Engineer: The target is a bacterial clan AA aspartic protease of the AF_0612 family.

Its sequence is: MGEVRTTLLLANTLDASKPGLEVDGLVDTGAVMPMLPRDVIDKLEIPIIDKAIVTLANEKSEEMDVAGPITMTIGDRKMFGSCLVGAVKSESLIGQIVLESLDLIVDCARGALRTRPESPAYPSYKLKSCQFDH

The starting design, an 86-residue minibinder, is: MSEIEELYEKIEKLFEKEAKKGDELRVRLDYDEENGRVFGEAILRLPGGIAASKQVFVKKLSEFFEAVKDFYKFAYNIALEELKKQ

Backbone model:
């Protein structure tokens, strides 16, 4: 089974008057944050809000801008969040945070994303384990 | 009680106070050695397929709690406005 890709609709969360963009997103379960090309971020006029040093799949470490808030839509599911800013015309990467936020699962048999049933009937709080020692 | 446990209790109390039926909050903290900071993640999911997320790199756990508070206000306001449009 090869790459998993999906249509990703992007918009500027703070300015609904700006038109959105449709991009082909590559699902990368090894990545935590989504990564979008700088030309896309510039066209949508998404603000730069932070910087982070990241290690890419080729093991090269880079300082990257973090942009947001950005609205990301896959199918009928929509999220508001932030993203890393990659090189001009680079791949649009869908990472763990997008999949978790939109409650999407990689369906390896079909090479596609699929959805889960609706949220619980009452509020729930889920806590992931801390990975650093004290 | 450890600093981490105190942080999680504060976040849980915030969620219990603010949450509505069907809401789901996930919180994760990792030490990010490459940045020399704590990587913090909060994901709020609402019924209807709407979510918000916040990721921060902070030097102190108290900064993460403040980020979660601000995120909750911002995310909820935007998410509610989107639900009204549906």
């Amino acid at each position: 089974m090869g790459e998993v890709r999906t249509t990703l609709l992007l918009a500027n969360t703070l300015d609904a008057s700006k038109p959105g963009l449709e991009v082909d997103g590559l699902v990368d379960t090894g990545a935590v944050m989504p990564m979008l090309p700088r030309d896309v971020i510039d066209k949508l006029e998404i603000p730069i809000i932070d910087k982070a040093i990241v290690t890419l799949a080729n093991e090269k470490s880079e300082e990257m801008d973090v942009a947001g808030p950005i609205t990301m839509t896959i199918g009928d599911r929509k999220m508001f969040g932030s993203c890393l800013v990659g090189a001009v015309k680079s791949e649009s990467l869908i990472g763990q945070i997008v999949l978790e936020s939109l409650d999407l699962i990689v369906d390896c048999a079909r090479g596609a994303l699929r959805t889960r049933p609706e949220s619980p009937a009452y509020p729930s709080y889920k806590l992931k384990s801390c990975q650093f020692d004290h | 009680m450890s600093e981490i446990e105190e942080l999680y209790e504060k976040i849980e109390k915030l969620f219990e106070k603010e949450a509505k039926k069907g809401d789901e909050l996930r919180v994760r903290l990792d030490y990010d050695e490459e940045n020399g900071r704590v990587f913090g993640e909060a994901i709020l999911r609402l019924p209807g397929g709407i979510a918000a997320s916040k990721q921060v790199f902070v030097k102190k756990l108290s900064e993460f709690f403040e980020a979660v508070k601000d995120f909750y206000k911002f995310a909820y306001n935007i998410a509610l406005e989107e639900l009204k449009k549906q």

Where does it sit?

Analyst: Its third strand pairs with the target strand carrying Lys78 and Phe80, its second lies against the target helix around Ile97 and Ser101, and its first strand and first helix hold the target's C-terminal stretch. All structures and outcomes here are predictions, untested by experiment. Each mutant is compared with the baseline, the best design so far.

Engineer: Is the interaction likely to be reinforced by the binder substitutions Tyr8→Phe/Leu25→Phe/Ile50→Val?

Analyst: No, it is predicted to stay much as it is. Phe8, in the first helix, still rests on target Leu127, and third-strand position 50 remains peripheral. In the first strand, Phe25 keeps its backbone hydrogen bond to target Ser124 but loses Tyr125 and Lys126, apparently at little net cost. The baseline stays.

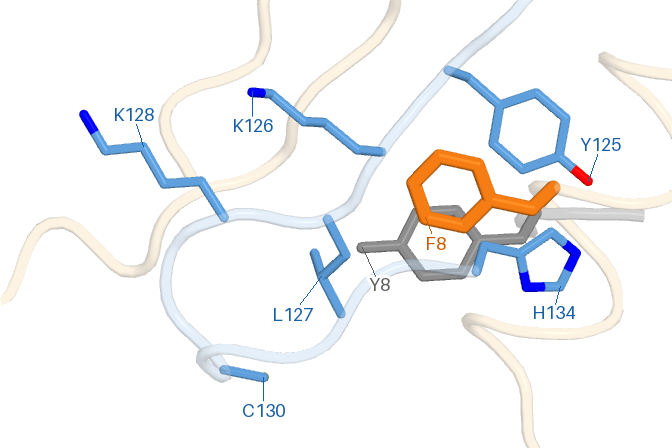
Tyr8→Phe, with the old side chain gray, the new one orange, and target residues including Leu127 and Lys128 blue. Each close-up shows one of several predicted models, with close polar atoms joined by dashes; the text goes by what most predictions agree on, which may be fewer bonds.

Engineer: Is the Leu46→Asp/Gly49→Asp/Ala52→Phe mutant a stronger binder?

Analyst: No, it is predicted to be far weaker, with no reliable placement on the target. In the baseline, loop residue Gly49 bonds to the backbone of target Lys78, Ala52 rests on target Phe80, and Leu46 has no lasting contact. Two new carboxylates may disturb the turn into the third strand, or phenylalanine may crowd the strand pairing.

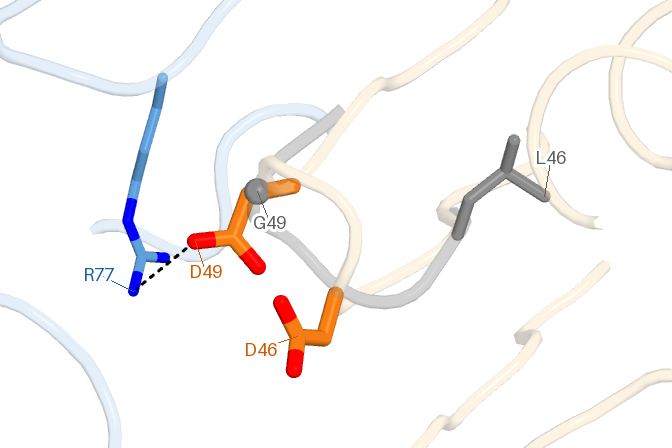
Gly49→Asp and Leu46→Asp, with target Arg77.

Engineer: How would Phe57→Met change the binder's engagement?

Analyst: Predicted engagement is about unchanged, so Phe57 stays. Its ring, on the third strand, touches target Ala52, whereas methionine finds no steady partner. That contact seems to contribute little.

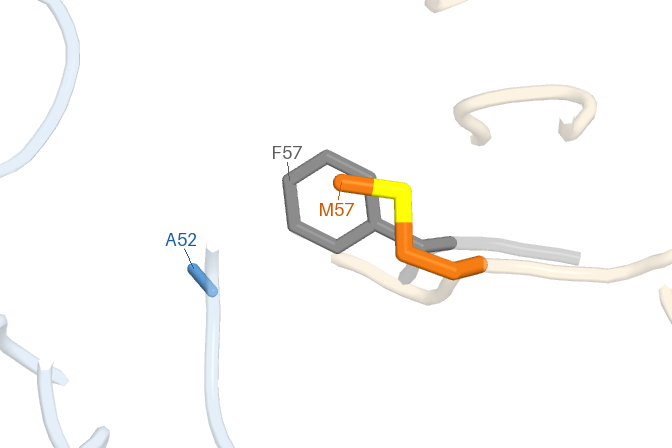
Phe57→Met, with target Ala52.

Engineer: Choose one label for Leu25→Arg: beneficial, detrimental, or neutral.

Analyst: Neutral, as modelled, and it is not kept. Leucine lies against target Tyr125 and makes backbone bonds to Ser124 and Lys126, while arginine only grazes them. Binder Ile43 and Ser53 gain packing on target Ile97, which may compensate.

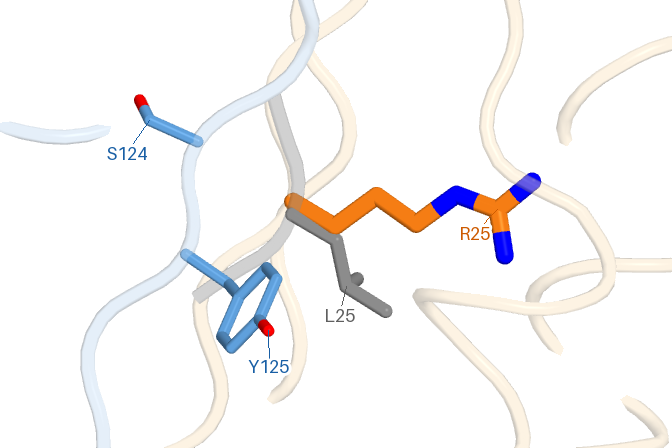
Leu25→Arg, with target Ser124 and Tyr125.

Engineer: What is the expected effect of Gly49→Asn on binding?

Analyst: It is expected to enhance binding. The backbone bond to target Lys78 survives, and the new side chain hydrogen-bonds to target Asp76 and lies against Asp76 and Arg77. A short, neutral amide seems to suit this oppositely charged pair, where glycine offers no side chain. Binder Tyr8 also gains a bond to the backbone of target Lys128. This becomes the baseline.

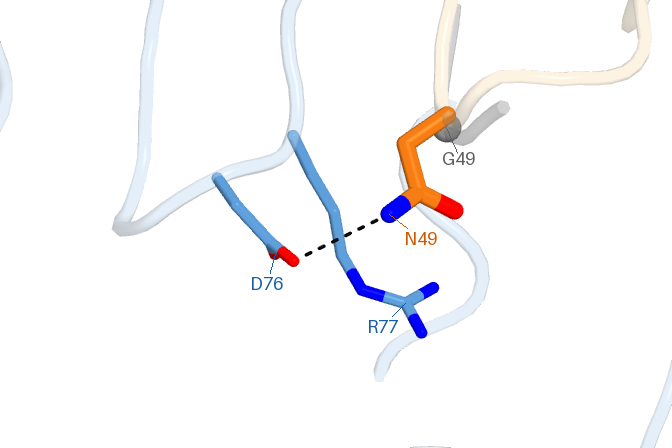
Gly49→Asn, with target Asp76 and Arg77.

Engineer: Is Ile11→Glu/Glu12→Leu/Glu33→Arg/Asn49→Gln likely to reinforce the interaction?

Analyst: No, it is predicted to undermine it. The binder shifts, and Gln49 meets target Tyr122 instead of Asp76, Arg77 and Lys78. In the first helix, position 11 has no steady contact either way, and position 12 trades target Tyr125 for Lys128. Loop residue 33 leaves target Asp133. Losing the Asn49 contacts is a plausible cause, though not an isolated one. The baseline stands.

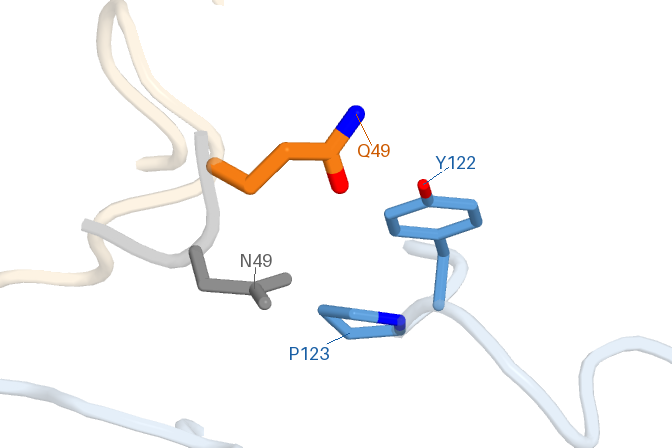
Asn49→Gln, with the old binder laid onto the new pose, beside target Tyr122 and Pro123.

Engineer: Is the Tyr31→Phe mutant a stronger binder?

Analyst: No, it is predicted to bind about as well, and is set aside. Without its hydroxyl, this first-strand ring no longer settles against target Phe132, a contact that appears dispensable.

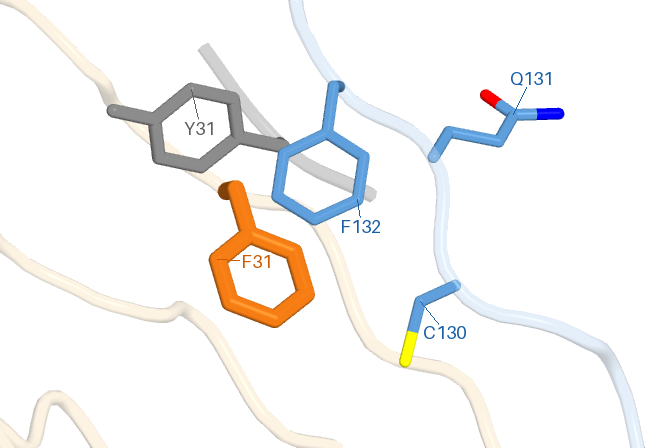
Tyr31→Phe, with target Cys130, Gln131 and Phe132.

Engineer: How would Arg26→Pro change engagement?

Analyst: It weakens predicted engagement, so Arg26 stays. The arginine forms a salt bridge with target Glu100 and leans on Lys126. Proline does neither, and the pose moves. Lacking an amide hydrogen, proline may also distort the first strand.

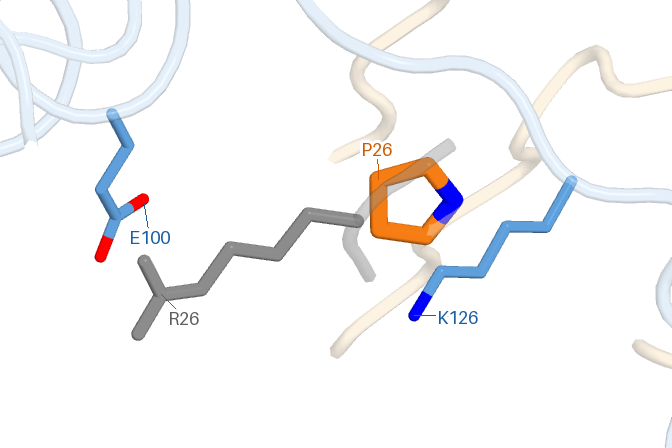
Arg26→Pro, with target Glu100 and Lys126.

Engineer: Is Asn35→Tyr/Ala51→Pro/Glu82→Gln beneficial, detrimental, or neutral?

Analyst: Strongly detrimental in the prediction, which finds no dependable pose. In the retained baseline, Ala51 makes backbone bonds with target Lys78 and Phe80, second-helix Glu82 forms a salt bridge with that lysine, and loop residue Asn35 is marginal. Proline probably breaks the strand pairing, although losing the charge could contribute.

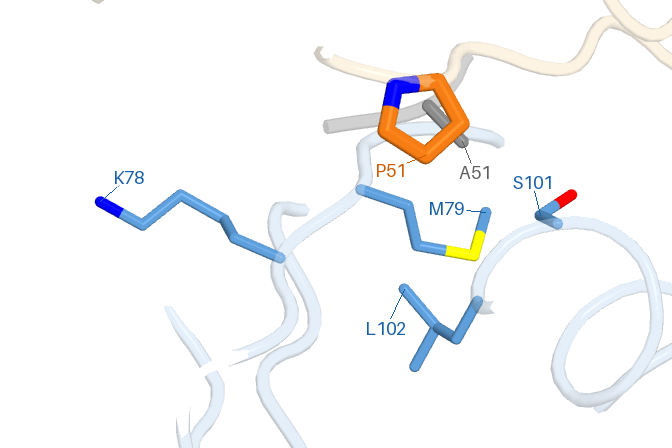
Ala51→Pro, with target Lys78, Met79 and Ser101.

Engineer: What effect should I expect from Ala51→Ser?

Analyst: It is expected to diminish binding, so Ala51 stays. Serine preserves both backbone bonds and the packing on target Ser101, even adding a hydrogen bond to that residue's backbone. However, binder Tyr8 and Arg45 lose their bonds to the target backbone. Burying a hydroxyl may cost more than its new bond repays.

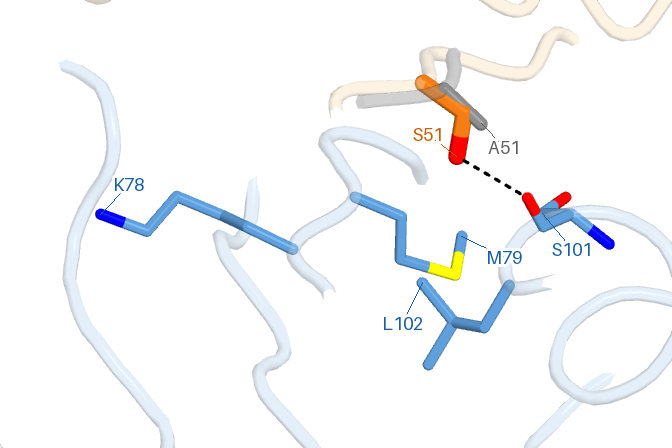
Ala51→Ser, with target Met79, Ser101 and Leu102.

Engineer: Is the interaction likely to be reinforced by Arg26→Pro/Leu29→Gly/Ser53→Phe/Ile78→Leu?

Analyst: No, it is predicted to be badly undermined, with no trustworthy pose, and the mutant is dropped. Pro26 is already unfavorable alone. In the baseline, Leu29 touches target Cys130, Ser53 pairs with the backbone of target Phe80, and Ile78 covers target Thr13 and Phe80. Glycine may further loosen the first strand, and phenylalanine may crowd the third.

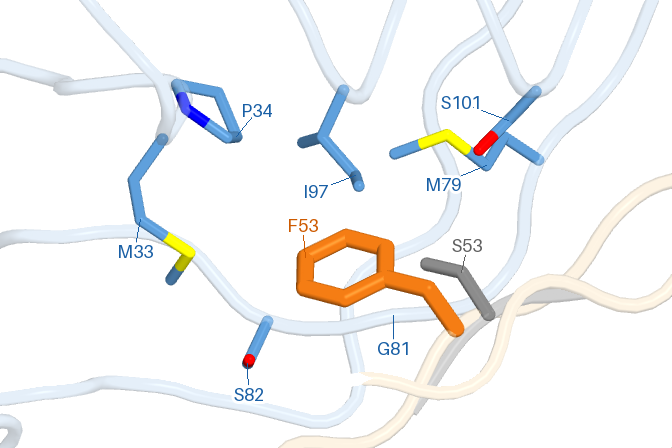
Ser53→Phe, with target residues including Met79, Gly81 and Ile97.

Engineer: Does Phe15→Ile/Ile43→Tyr/Gln55→Phe make a stronger binder?

Analyst: No, a far weaker one by prediction, without a credible pose. The baseline, which stays, sets Phe15 against target Pro123 and Ser124, Ile43 against target Glu100 and Ser101, and Gln55 against target Ile97, with a hydrogen bond to Ser82. Two aromatic rings may overfill the space between the binder's sheet and the target helix, but their effects are not separated from that of Ile15.

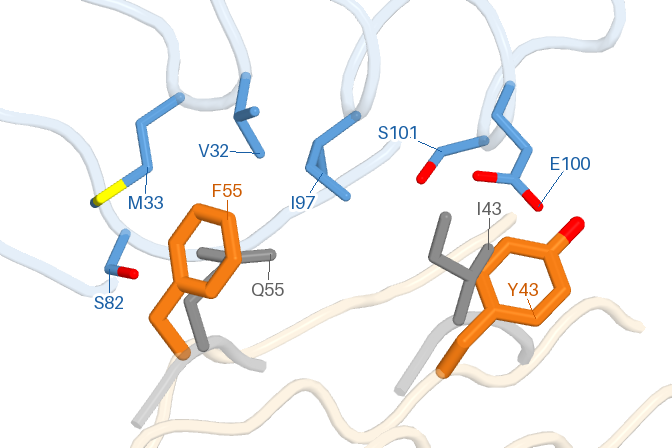
Gln55→Phe and Ile43→Tyr, with target Ser82, Ile97, Glu100 and Ser101.

Engineer: How would Lys21→Pro/Glu41→Asn/Phe74→Trp change engagement?

Analyst: It greatly strengthens predicted engagement. In the second helix, Trp74 reaches target Pro69 and Phe80, where the smaller phenylalanine has no steady contact. Second-strand Asn41 keeps the packing on target Ile97 while removing a negative charge near target Glu100. Loop position 21 remains marginal. The pose shifts, bringing binder Tyr8 to target Phe132 and Asp133. Added nonpolar packing and reduced repulsion are both plausible causes, and all three substitutions enter the baseline.

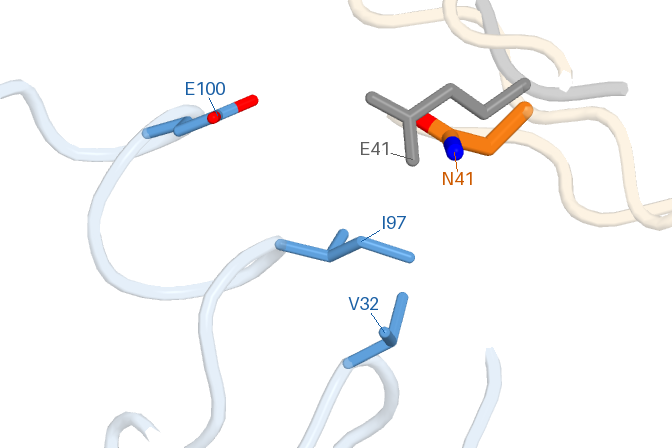
Glu41→Asn, with target Val32, Ile97 and Glu100.

Engineer: Which label fits Glu12→Lys/Ala19→Ser/Asp30→Glu/Gln55→Val: beneficial, detrimental, or neutral?

Analyst: Beneficial, as computed. Loop residue Ser19 hydrogen-bonds to target Lys128 through both backbone and side chain, where alanine only brushes it. Val55 keeps target Met33 but gives up Ser82 and Ile97, a loss that valine's preference for strands may offset. Position 12 still touches target Phe132, and position 30 still lacks a partner. No single substitution can be credited, and all four are carried forward.

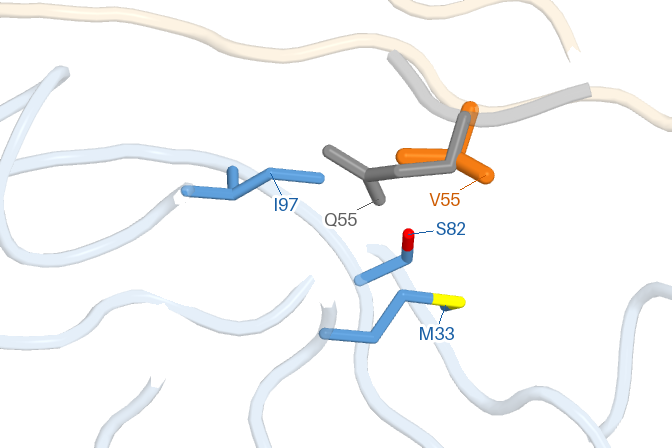
Gln55→Val, with target Met33, Ser82 and Ile97.

Engineer: What is the expected effect of Pro21→Lys/Ile50→Val/Ala51→Ser?

Analyst: It is expected to diminish binding, so the baseline holds. Lys21 loses proline's faint contacts, Val50 settles onto target Phe80, and Ser51 again bonds to target Ser101. The binder moves, and its Phe15 leaves target Ser129 and Cys130. The result matches that of Ser51 alone, although the others may contribute.

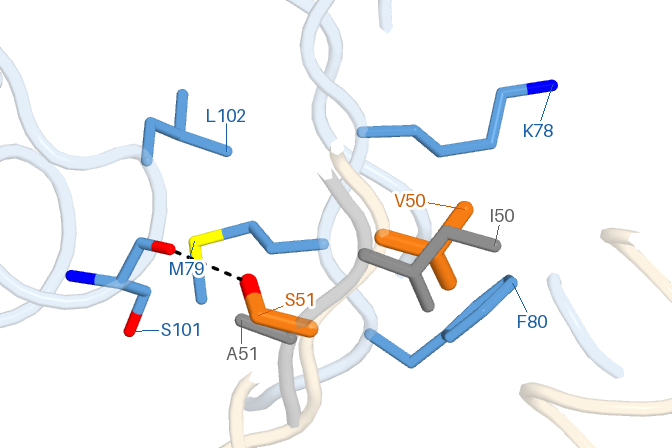
Ala51→Ser and Ile50→Val, with target Lys78, Phe80 and Ser101.

Engineer: Is Ser53→Pro likely to reinforce the interaction?

Analyst: No, it is predicted to undermine it severely. Proline touches target Met79 and Ile97, but the backbone bond to Phe80 disappears and the pose shifts, costing contacts along the target's C-terminal stretch. Extra packing apparently cannot replace strand pairing, and Ser53 stays.

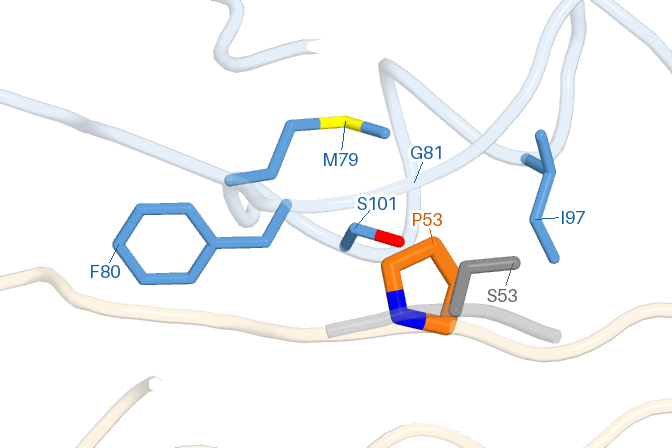
Ser53→Pro, with target Met79, Phe80 and Ile97.

Engineer: Which design is best overall?

Analyst: The one carrying Glu12→Lys/Ala19→Ser/Lys21→Pro/Asp30→Glu/Glu41→Asn/Gly49→Asn/Gln55→Val/Phe74→Trp. It is predicted to bind far better than the start, with a confidently modelled interface.

Its sequence is: MSEIEELYEKIKKLFEKESKPGDELRVRLEYDEENGRVFGNAILRLPGNIAASKVVFVKKLSEFFEAVKDFYKWAYNIALEELKKQ

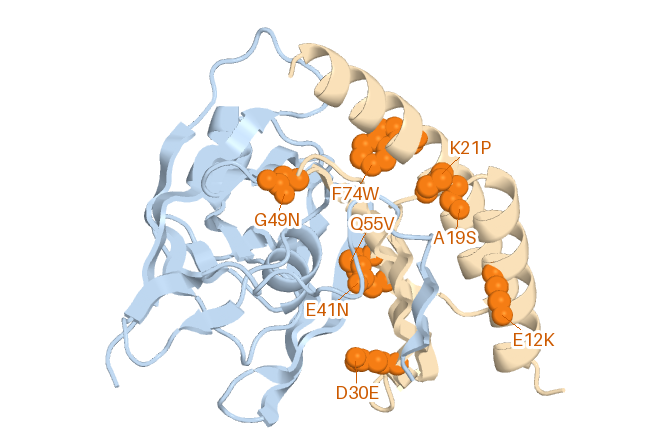
The final complex, with the target pale blue, the binder pale orange, and side chains that differ from the start as orange spheres.

Engineer: What does this target want from a binder?

Analyst: The predictions favor two backbone pairings: binder residues 49, 51 and 53 with target Lys78 and Phe80, and binder residues 25, 27 and 29 with target Ser129, Gln131 and Asp133. Single substitutions support asparagine over glycine at 49 and a small, nonpolar alanine over serine at 51.

Around these, the favored design places hydrophobic Trp74 and Ile78 on target Phe80, and aromatic Tyr8 and Phe15 along the target's C-terminal stretch. Its charges are complementary: Arg26 and Arg28 meet target Glu100, Arg45 meets target Asp103, and Glu82 meets target Lys78. Trp74, neutral Asn41, hydrogen-bonding Ser19 and compact Val55 have support only in combination.

The predictions argue against proline in the pairing strands and, less directly, against acidic residues at 46 and 49 or bulky rings at 43, 52, 53 and 55.